The target is a secreted protein/lipoprotein from Streptomyces.

Target sequence: MSADEAQARKAVIAAYQSMADEQAKAYAKSSLAGSDITKYATGKALRDVKDAVFVNMQNGIVVKGEPKVIAAEDDVTLDTTSKPQRASLQVCFDTNTWKPVDKKTGKSVAPPNQVKRYTITANLQQQRSRWLVTDEKADKEKTC

Starting minibinder sequence: MSDFAEFARRIIKKHKGSSPEEIARAFAKKLKEILPPPPGREYMVKIAKKFIAALGKEKNKEFSREEKRKLVRIILRAYYDEEDQ

Predicted complex (target, then binder):
């Protein structure tokens, strides 16, 4: 693996981590006000975050904490032949520290018996020297 | 108009010509895609009721109590992958 390739893989992981951080901030208040999410997400990935935030806002739900994102450089696949360049990333997404609560009472609203740690496959594109997540798909049957 | 109403309308318009039951199933599938972490059943009922109200408004239809109850049940079954009886 070349130094340039290793650096690209790290940048892809960092972009996904940054998107997850902005998602957690937005979910904590059920609002996109002041969010930097558009720096790290576009397309379906961005639309899905917006929709989820609006559903939670309308129902008085906020989400405390943040998910843990676990990925290695070997989990990145680069496609340098496409223009713009593309990547895919397989992460282990751990929601054990990411808990939905009723905004007014602080009581947990999480369902019982849910899978909390699972594989997500994310797709990214490089736009103006930044990697953006375009879409992602969870596979809750692939626990990690 | 609220962003939830816009979200709901997008689903309803994508499924014009579909029955209220089919539209309710489509709503549940979309929610499964976007709500990690998912809320518990009590809050899913609240979300379902808001969608049904938006559906009634968009279709200019007042659903009966029994129709609303049936649609809530359909949304919950589709969201939680429960088998039809």
């Amino acid at each position: 693996m070349s130094a340039d390739e290793a650096q690209a893989r790290k940048a892809v992981i960092a972009a996904y981590q940054s998107m997850a951080d902005e998602q957690a901030k937005a979910y904590a208040k059920s609002s996109l006000a002041g969010s930097d999410i558009t720096k790290y997400a576009t397309g379906k990935a961005l639309r899905d975050v917006k929709d989820a935030v609006f559903v939670n806002m309308q129902n008085g739900i906020v989400v405390k904490g943040e998910p843990k994102v676990i990925a290695a450089e070997d989990d990145v696949t680069l496609d340098t032949t496409s223009k713009p360049q593309r990547a895919s990333l397989q992460v282990c997404f751990d929601t054990n520290t990411w808990k939905p609560v009723d905004k007014k009472t602080g009581k947990s609203v999480a369902p019982p018996n849910q899978v909390k740690r699972y594989t997500i496959t994310a797709n990214l594109q490089q736009q103006r020297s930044r990697w953006l997540v375009t879409d992602e798909k969870a596979d809750k049957e692939k626990t990690c | 108009m609220s962003d939830f109403a816009e979200f709901a309308r997008r689903i309803i318009k994508k499924h014009k010509g579909s029955s209220p039951e089919e539209i309710a199933r489509a709503f549940a599938k979309k929610l499964k895609e976007i709500l990690p972490p998912p809320p518990g059943r009590e809050y899913m009922v609240k979300i379902a009721k808001k969608f049904i109200a938006a559906l009634g408004k968009e279709k200019n239809k007042e659903f009966s109590r029994e129709e609303k109850r049936k649609l809530v049940r359909i949304i919950l079954r589709a969201y939680y992958d429960e088998e039809d009886q």

Every complex described here was modeled, so the structures and binding outcomes are predictions rather than measurements.

The first candidate, I34->K in the binder's second helix, came out behind the starting design in the prediction. Isoleucine had rested against the target's D48, D51 and A52, and with lysine there was no reliable binding arrangement. Although the nearby aspartates might seem to invite a positive charge, the site probably needed the close fit of a branched hydrocarbon.

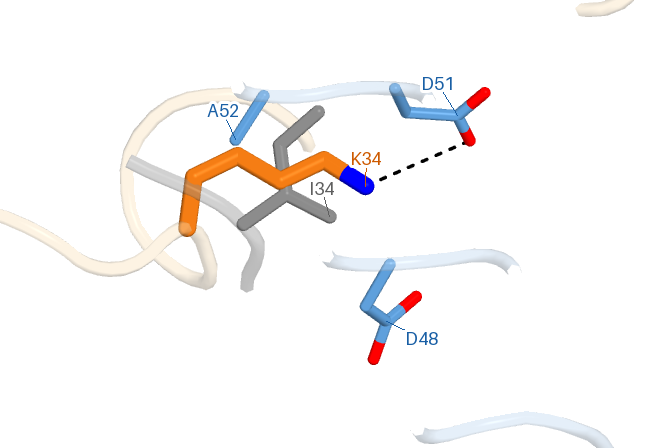
I34->K beside the target's D48, D51 and A52, with the old side chain gray, the new one orange and target residues blue. The close-ups each come from a single predicted structure, whose polar contacts are dashed; the discussion ignores those that don't recur across predictions.

L35->K, at the start of the following loop, also fell behind in the prediction. Leucine had covered the target's A52 and V55, whereas the lysine variant could not be placed with confidence. Burying a charge against these nonpolar side chains was probably costly.

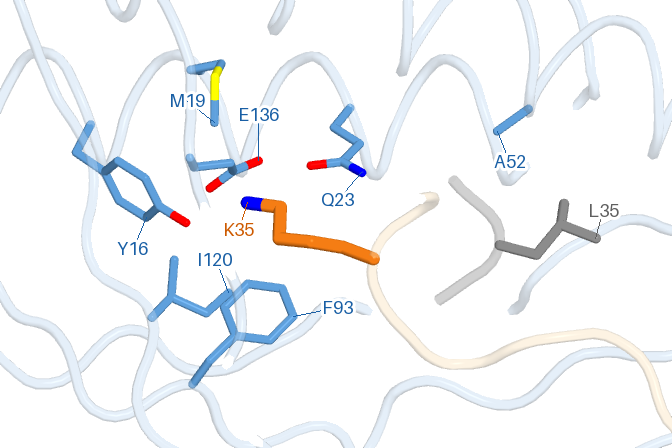
L35->K laid onto the earlier design's pose, with target residues including A52, F93 and I120.

E33->K, in helix 2, finished level with the baseline, which was still the starting design. Glutamate had formed a salt bridge with the target's K44 while sitting near the like-charged D48. Lysine lay against D48 and paired with it instead, apparently trading one useful ion pair for another.

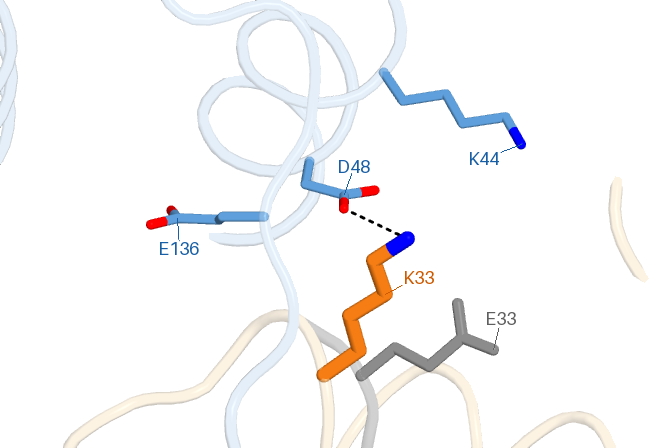
E33->K with the target's K44, D48 and E136.

With D3->V in helix 1, the prediction hardly moved. Both side chains leaned against the target's F54, so offering that ring a nonpolar neighbor brought no evident advantage.

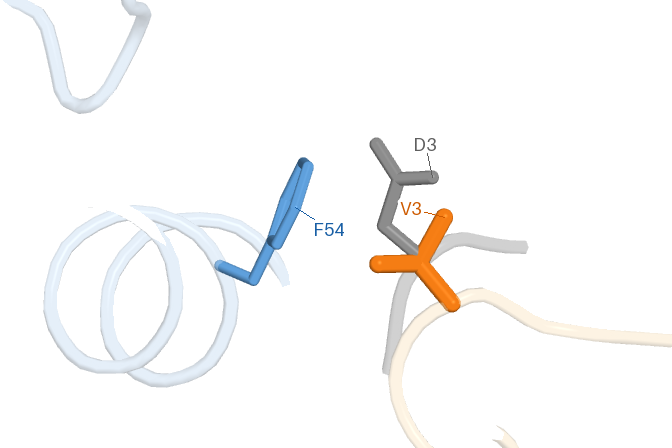
D3->V next to the target's F54.

The loop substitution P38->T was also a tie. Proline had nestled against the target's P111 and Q114, while threonine hydrogen bonded to the target's K140 and used its backbone to bond with Q114. The polar interactions may have made up for the lost packing.

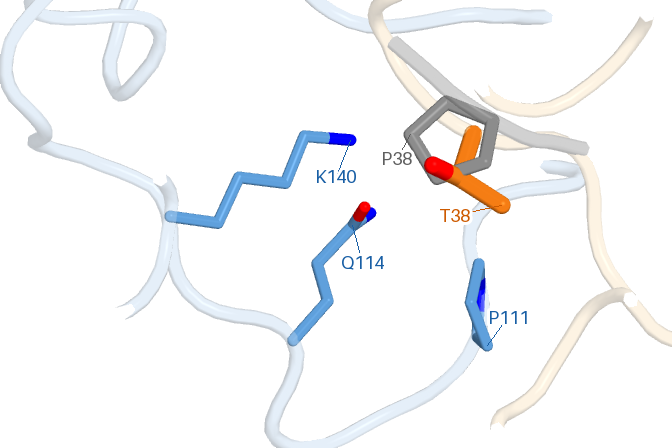
P38->T with the target's P111, Q114 and K140.

P39->V, in the same loop, came out ahead in the prediction and became the baseline. Proline had sat against the target's I61, yet valine only brushed I61, V109 and P111. These light contacts did not explain the gain, though releasing proline's backbone constraint may have let the loop settle more comfortably.

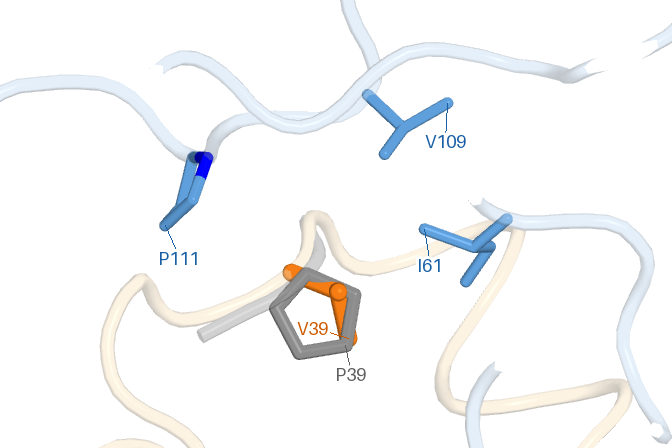
P39->V among the target's I61, V109 and P111.

K46->Q in helix 3 made no appreciable difference. Lysine and glutamine each just grazed the target's N59, suggesting that the charge at this peripheral position mattered little.

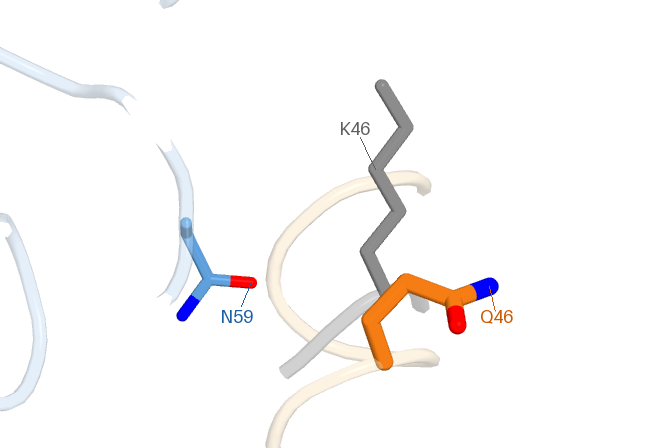
K46->Q near the target's N59.

Next, R10->F in helix 1 landed behind the baseline. Arginine had made a salt bridge with the target's D51, and phenylalanine found no lasting partner. The binder's K30 picked up a bridge to D51 and was no longer close to the target's K44, but the binder's F4 lost its contact with V55. The substitute ion pair apparently could not offset the losses along helix 1.

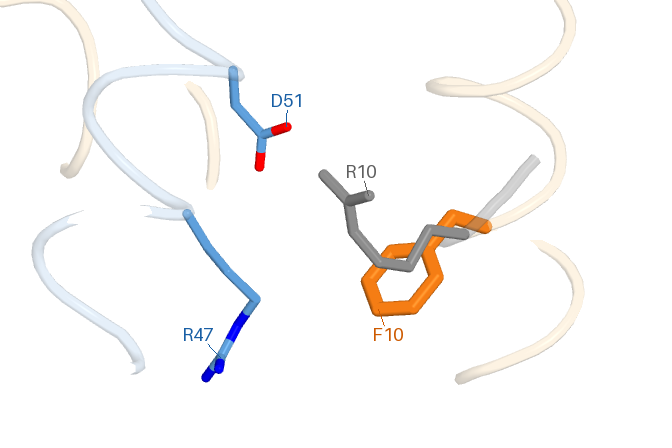
R10->F with the target's R47 and D51.

The prediction put G40->A, in the loop, on a par with the baseline. The backbone hydrogen bond to the backbone of the target's V109 survived, and the new methyl group added contact with that residue. There was room for a small side chain, but no clear reward for it.

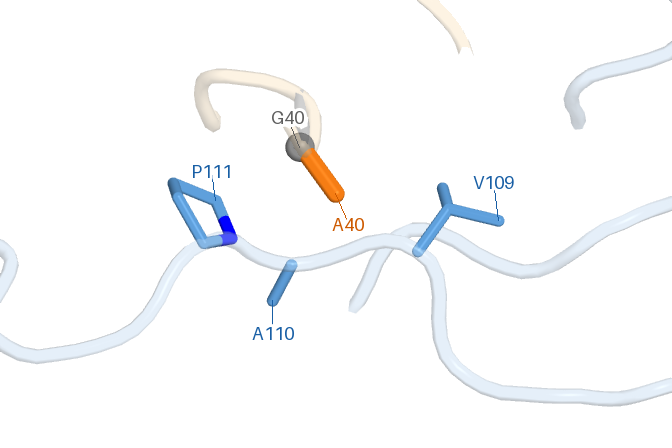
G40->A alongside the target's V109, A110 and P111.

F4->L in helix 1 likewise came out about even. Phenylalanine had lain against the target's V55 and Q58, which the smaller leucine only skimmed. Full aromatic coverage seemed dispensable at this spot.

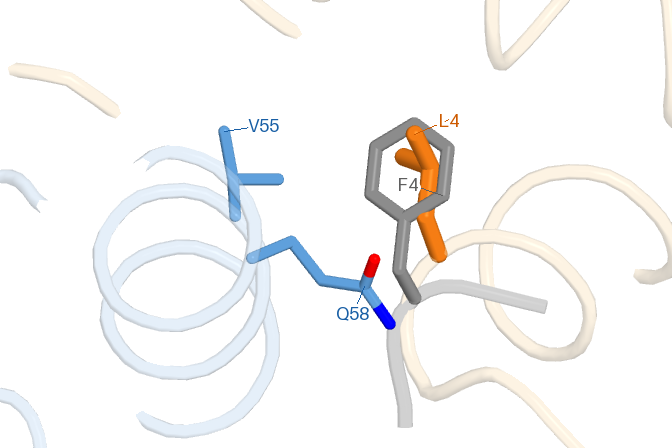
F4->L with the target's V55 and Q58.

The candidate with L31->F in helix 2 trailed the baseline in the prediction. Phenylalanine still met the target's V55, as leucine had, but the binder's I34 lost its contact with A52. The bulkier ring may have pushed its neighbors out of their close fit.

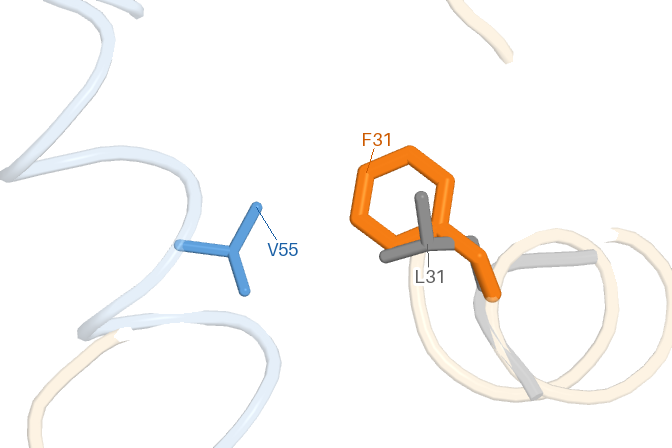
L31->F beside the target's V55.

Y80->E, in helix 4, left the prediction essentially unchanged. Tyrosine had made only glancing contact with the target's P111, and glutamate made none that persisted, so there was probably little to lose.

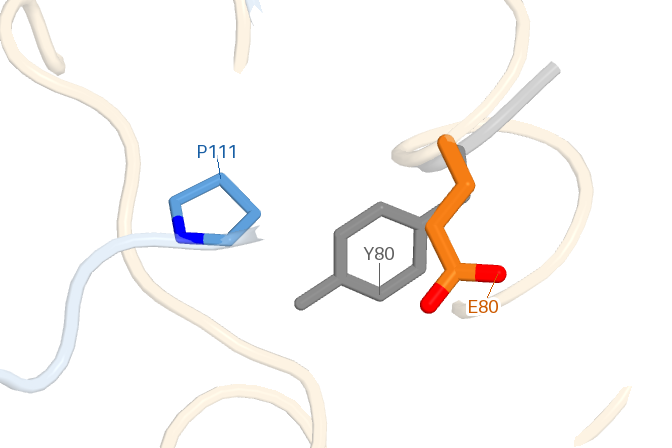
Y80->E near the target's P111.

D3->L ended in another draw. Leucine kept aspartate's contact with the target's F54 and also reached M57. As with valine, a more hydrophobic side chain near the binder's N-terminus did not improve predicted binding.

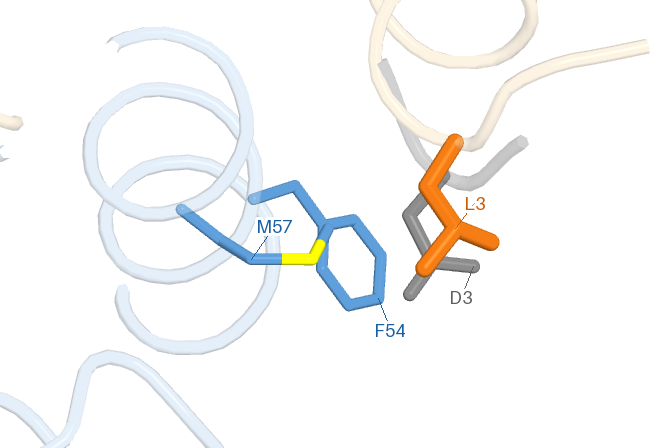
D3->L with the target's F54 and M57.

P36->N, in the loop, came out far ahead in the prediction and joined V39 in the baseline. Proline had rested against the target's W98, whereas asparagine formed a hydrogen bond with the target's K140. Its amide oxygen is a natural acceptor for a lysine, and the freer backbone may also have helped. Threonine at binder position 38 had reached the same lysine without a net gain, so a bond to K140 was no guarantee by itself.

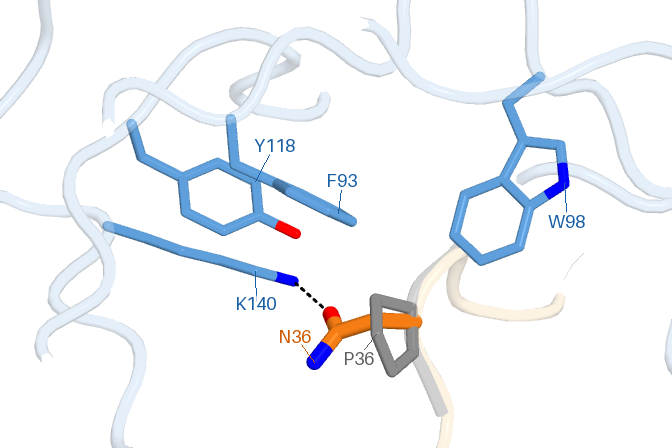
P36->N with the target's F93, W98, Y118 and K140.

S2->R, at the binder's N-terminus, neither gained nor lost ground. Serine had no consistent partner, and arginine merely brushed the target's F54, probably too lightly to matter.

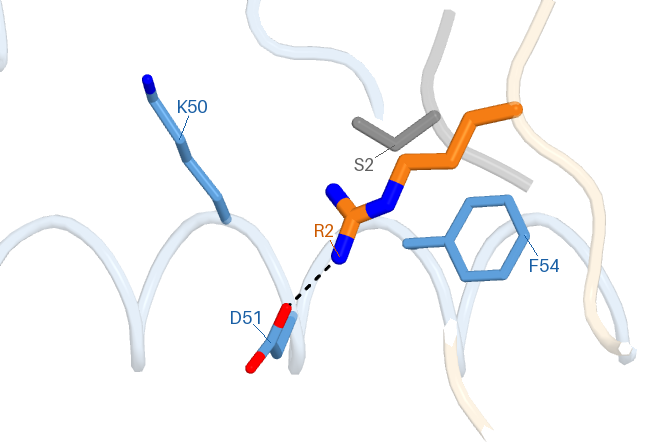
S2->R near the target's K50, D51 and F54.

E33->Q came out behind in the prediction. The salt bridge to the target's K44 dwindled to a faint contact, and removing the negative charge near D48 evidently did not compensate. Lysine had been tolerated here on an earlier baseline, which suggested that this position benefited from an ion pair with either K44 or D48. Neutral glutamine could make neither.

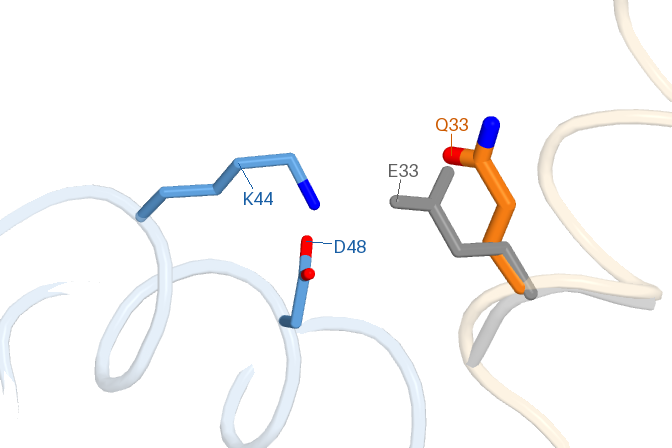
E33->Q with the target's K44 and D48.

D3->G moved far ahead in the prediction and was carried forward with N36 and V39. In the baseline of that time, aspartate no longer held a stable contact with the target. Glycine only grazed the target's F54, while the binder's K50 gained packing against Q58. These small changes did not account for so large a gain. Valine and leucine had removed the charge without benefit, though on earlier baselines, so glycine's small size or flexibility may have been what counted.

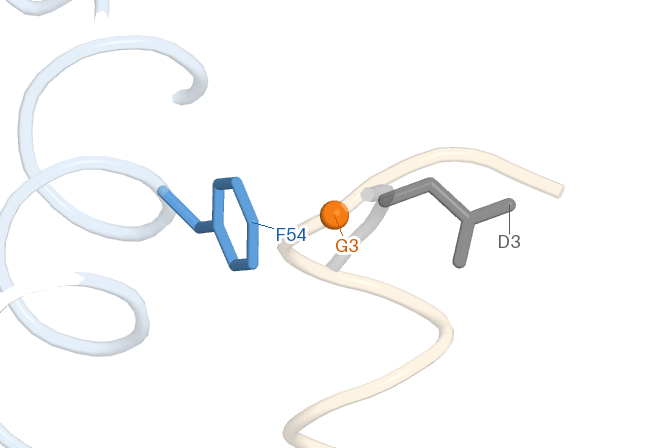
D3->G beside the target's F54.

K30->R in helix 2 came out level with the baseline. Arginine kept lysine's salt bridge to the target's D48 and added one to D51, while remaining near the like-charged K44. The extra pairing may have been redundant, since the binder's R10 already engaged D51.

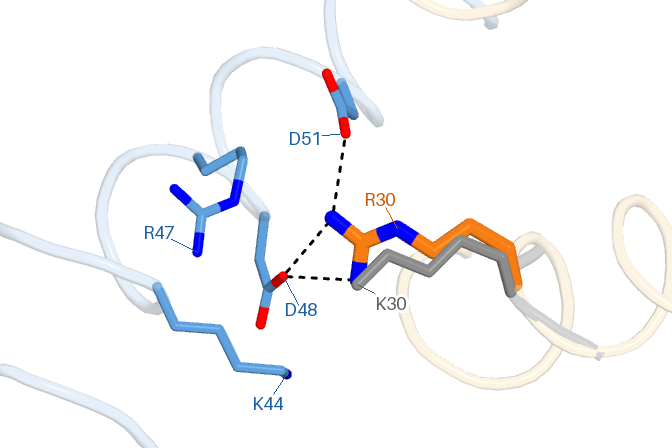
K30->R with the target's K44, R47, D48 and D51.

The best design overall combined P39->V, P36->N and D3->G. It came out far ahead of the start in the prediction, with a confidently modeled interface.

Final sequence: MSGFAEFARRIIKKHKGSSPEEIARAFAKKLKEILNPPVGREYMVKIAKKFIAALGKEKNKEFSREEKRKLVRIILRAYYDEEDQ

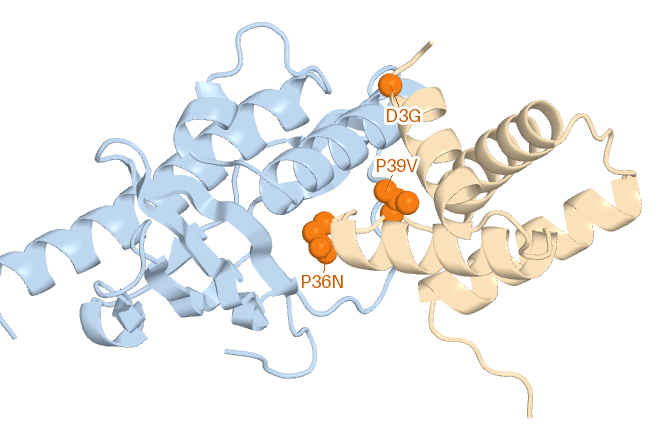
The final complex, with the target pale blue, the binder pale orange and side chains that differ from the start as orange spheres.

For this target, the predictions favored a snug nonpolar cover over the helix bearing A52 and V55. The binder's L31, I34 and L35 supplied it, together with F7 and I47, which were never varied. Lysine at 34 or 35 and a larger ring at 31 were substitutions to avoid, whereas position 4 accepted either phenylalanine or leucine. Around this patch, the predictions favored charged partners: arginine at binder position 10 for the target's D51, lysine or arginine at 30 for D48, and a charge at 33 able to pair with K44 or D48. Replacing R10 with phenylalanine or E33 with glutamine weakened predicted binding.

The binder's loop and the start of helix 3 carried the rest of the modeled interface. P37 lay against the target's V63, W98 and P100, the backbone at 40 bonded to V109, and Y43 met I61 and V109 while hydrogen bonding to D102, although P37 and Y43 were not tested. Here the predictions favored asparagine at binder position 36, facing the target's K140, and valine at 39 over the original prolines, while 38 accepted proline or threonine. Near the N-terminus they favored glycine at 3, and larger hydrophobic side chains beside the target's F54 offered no advantage.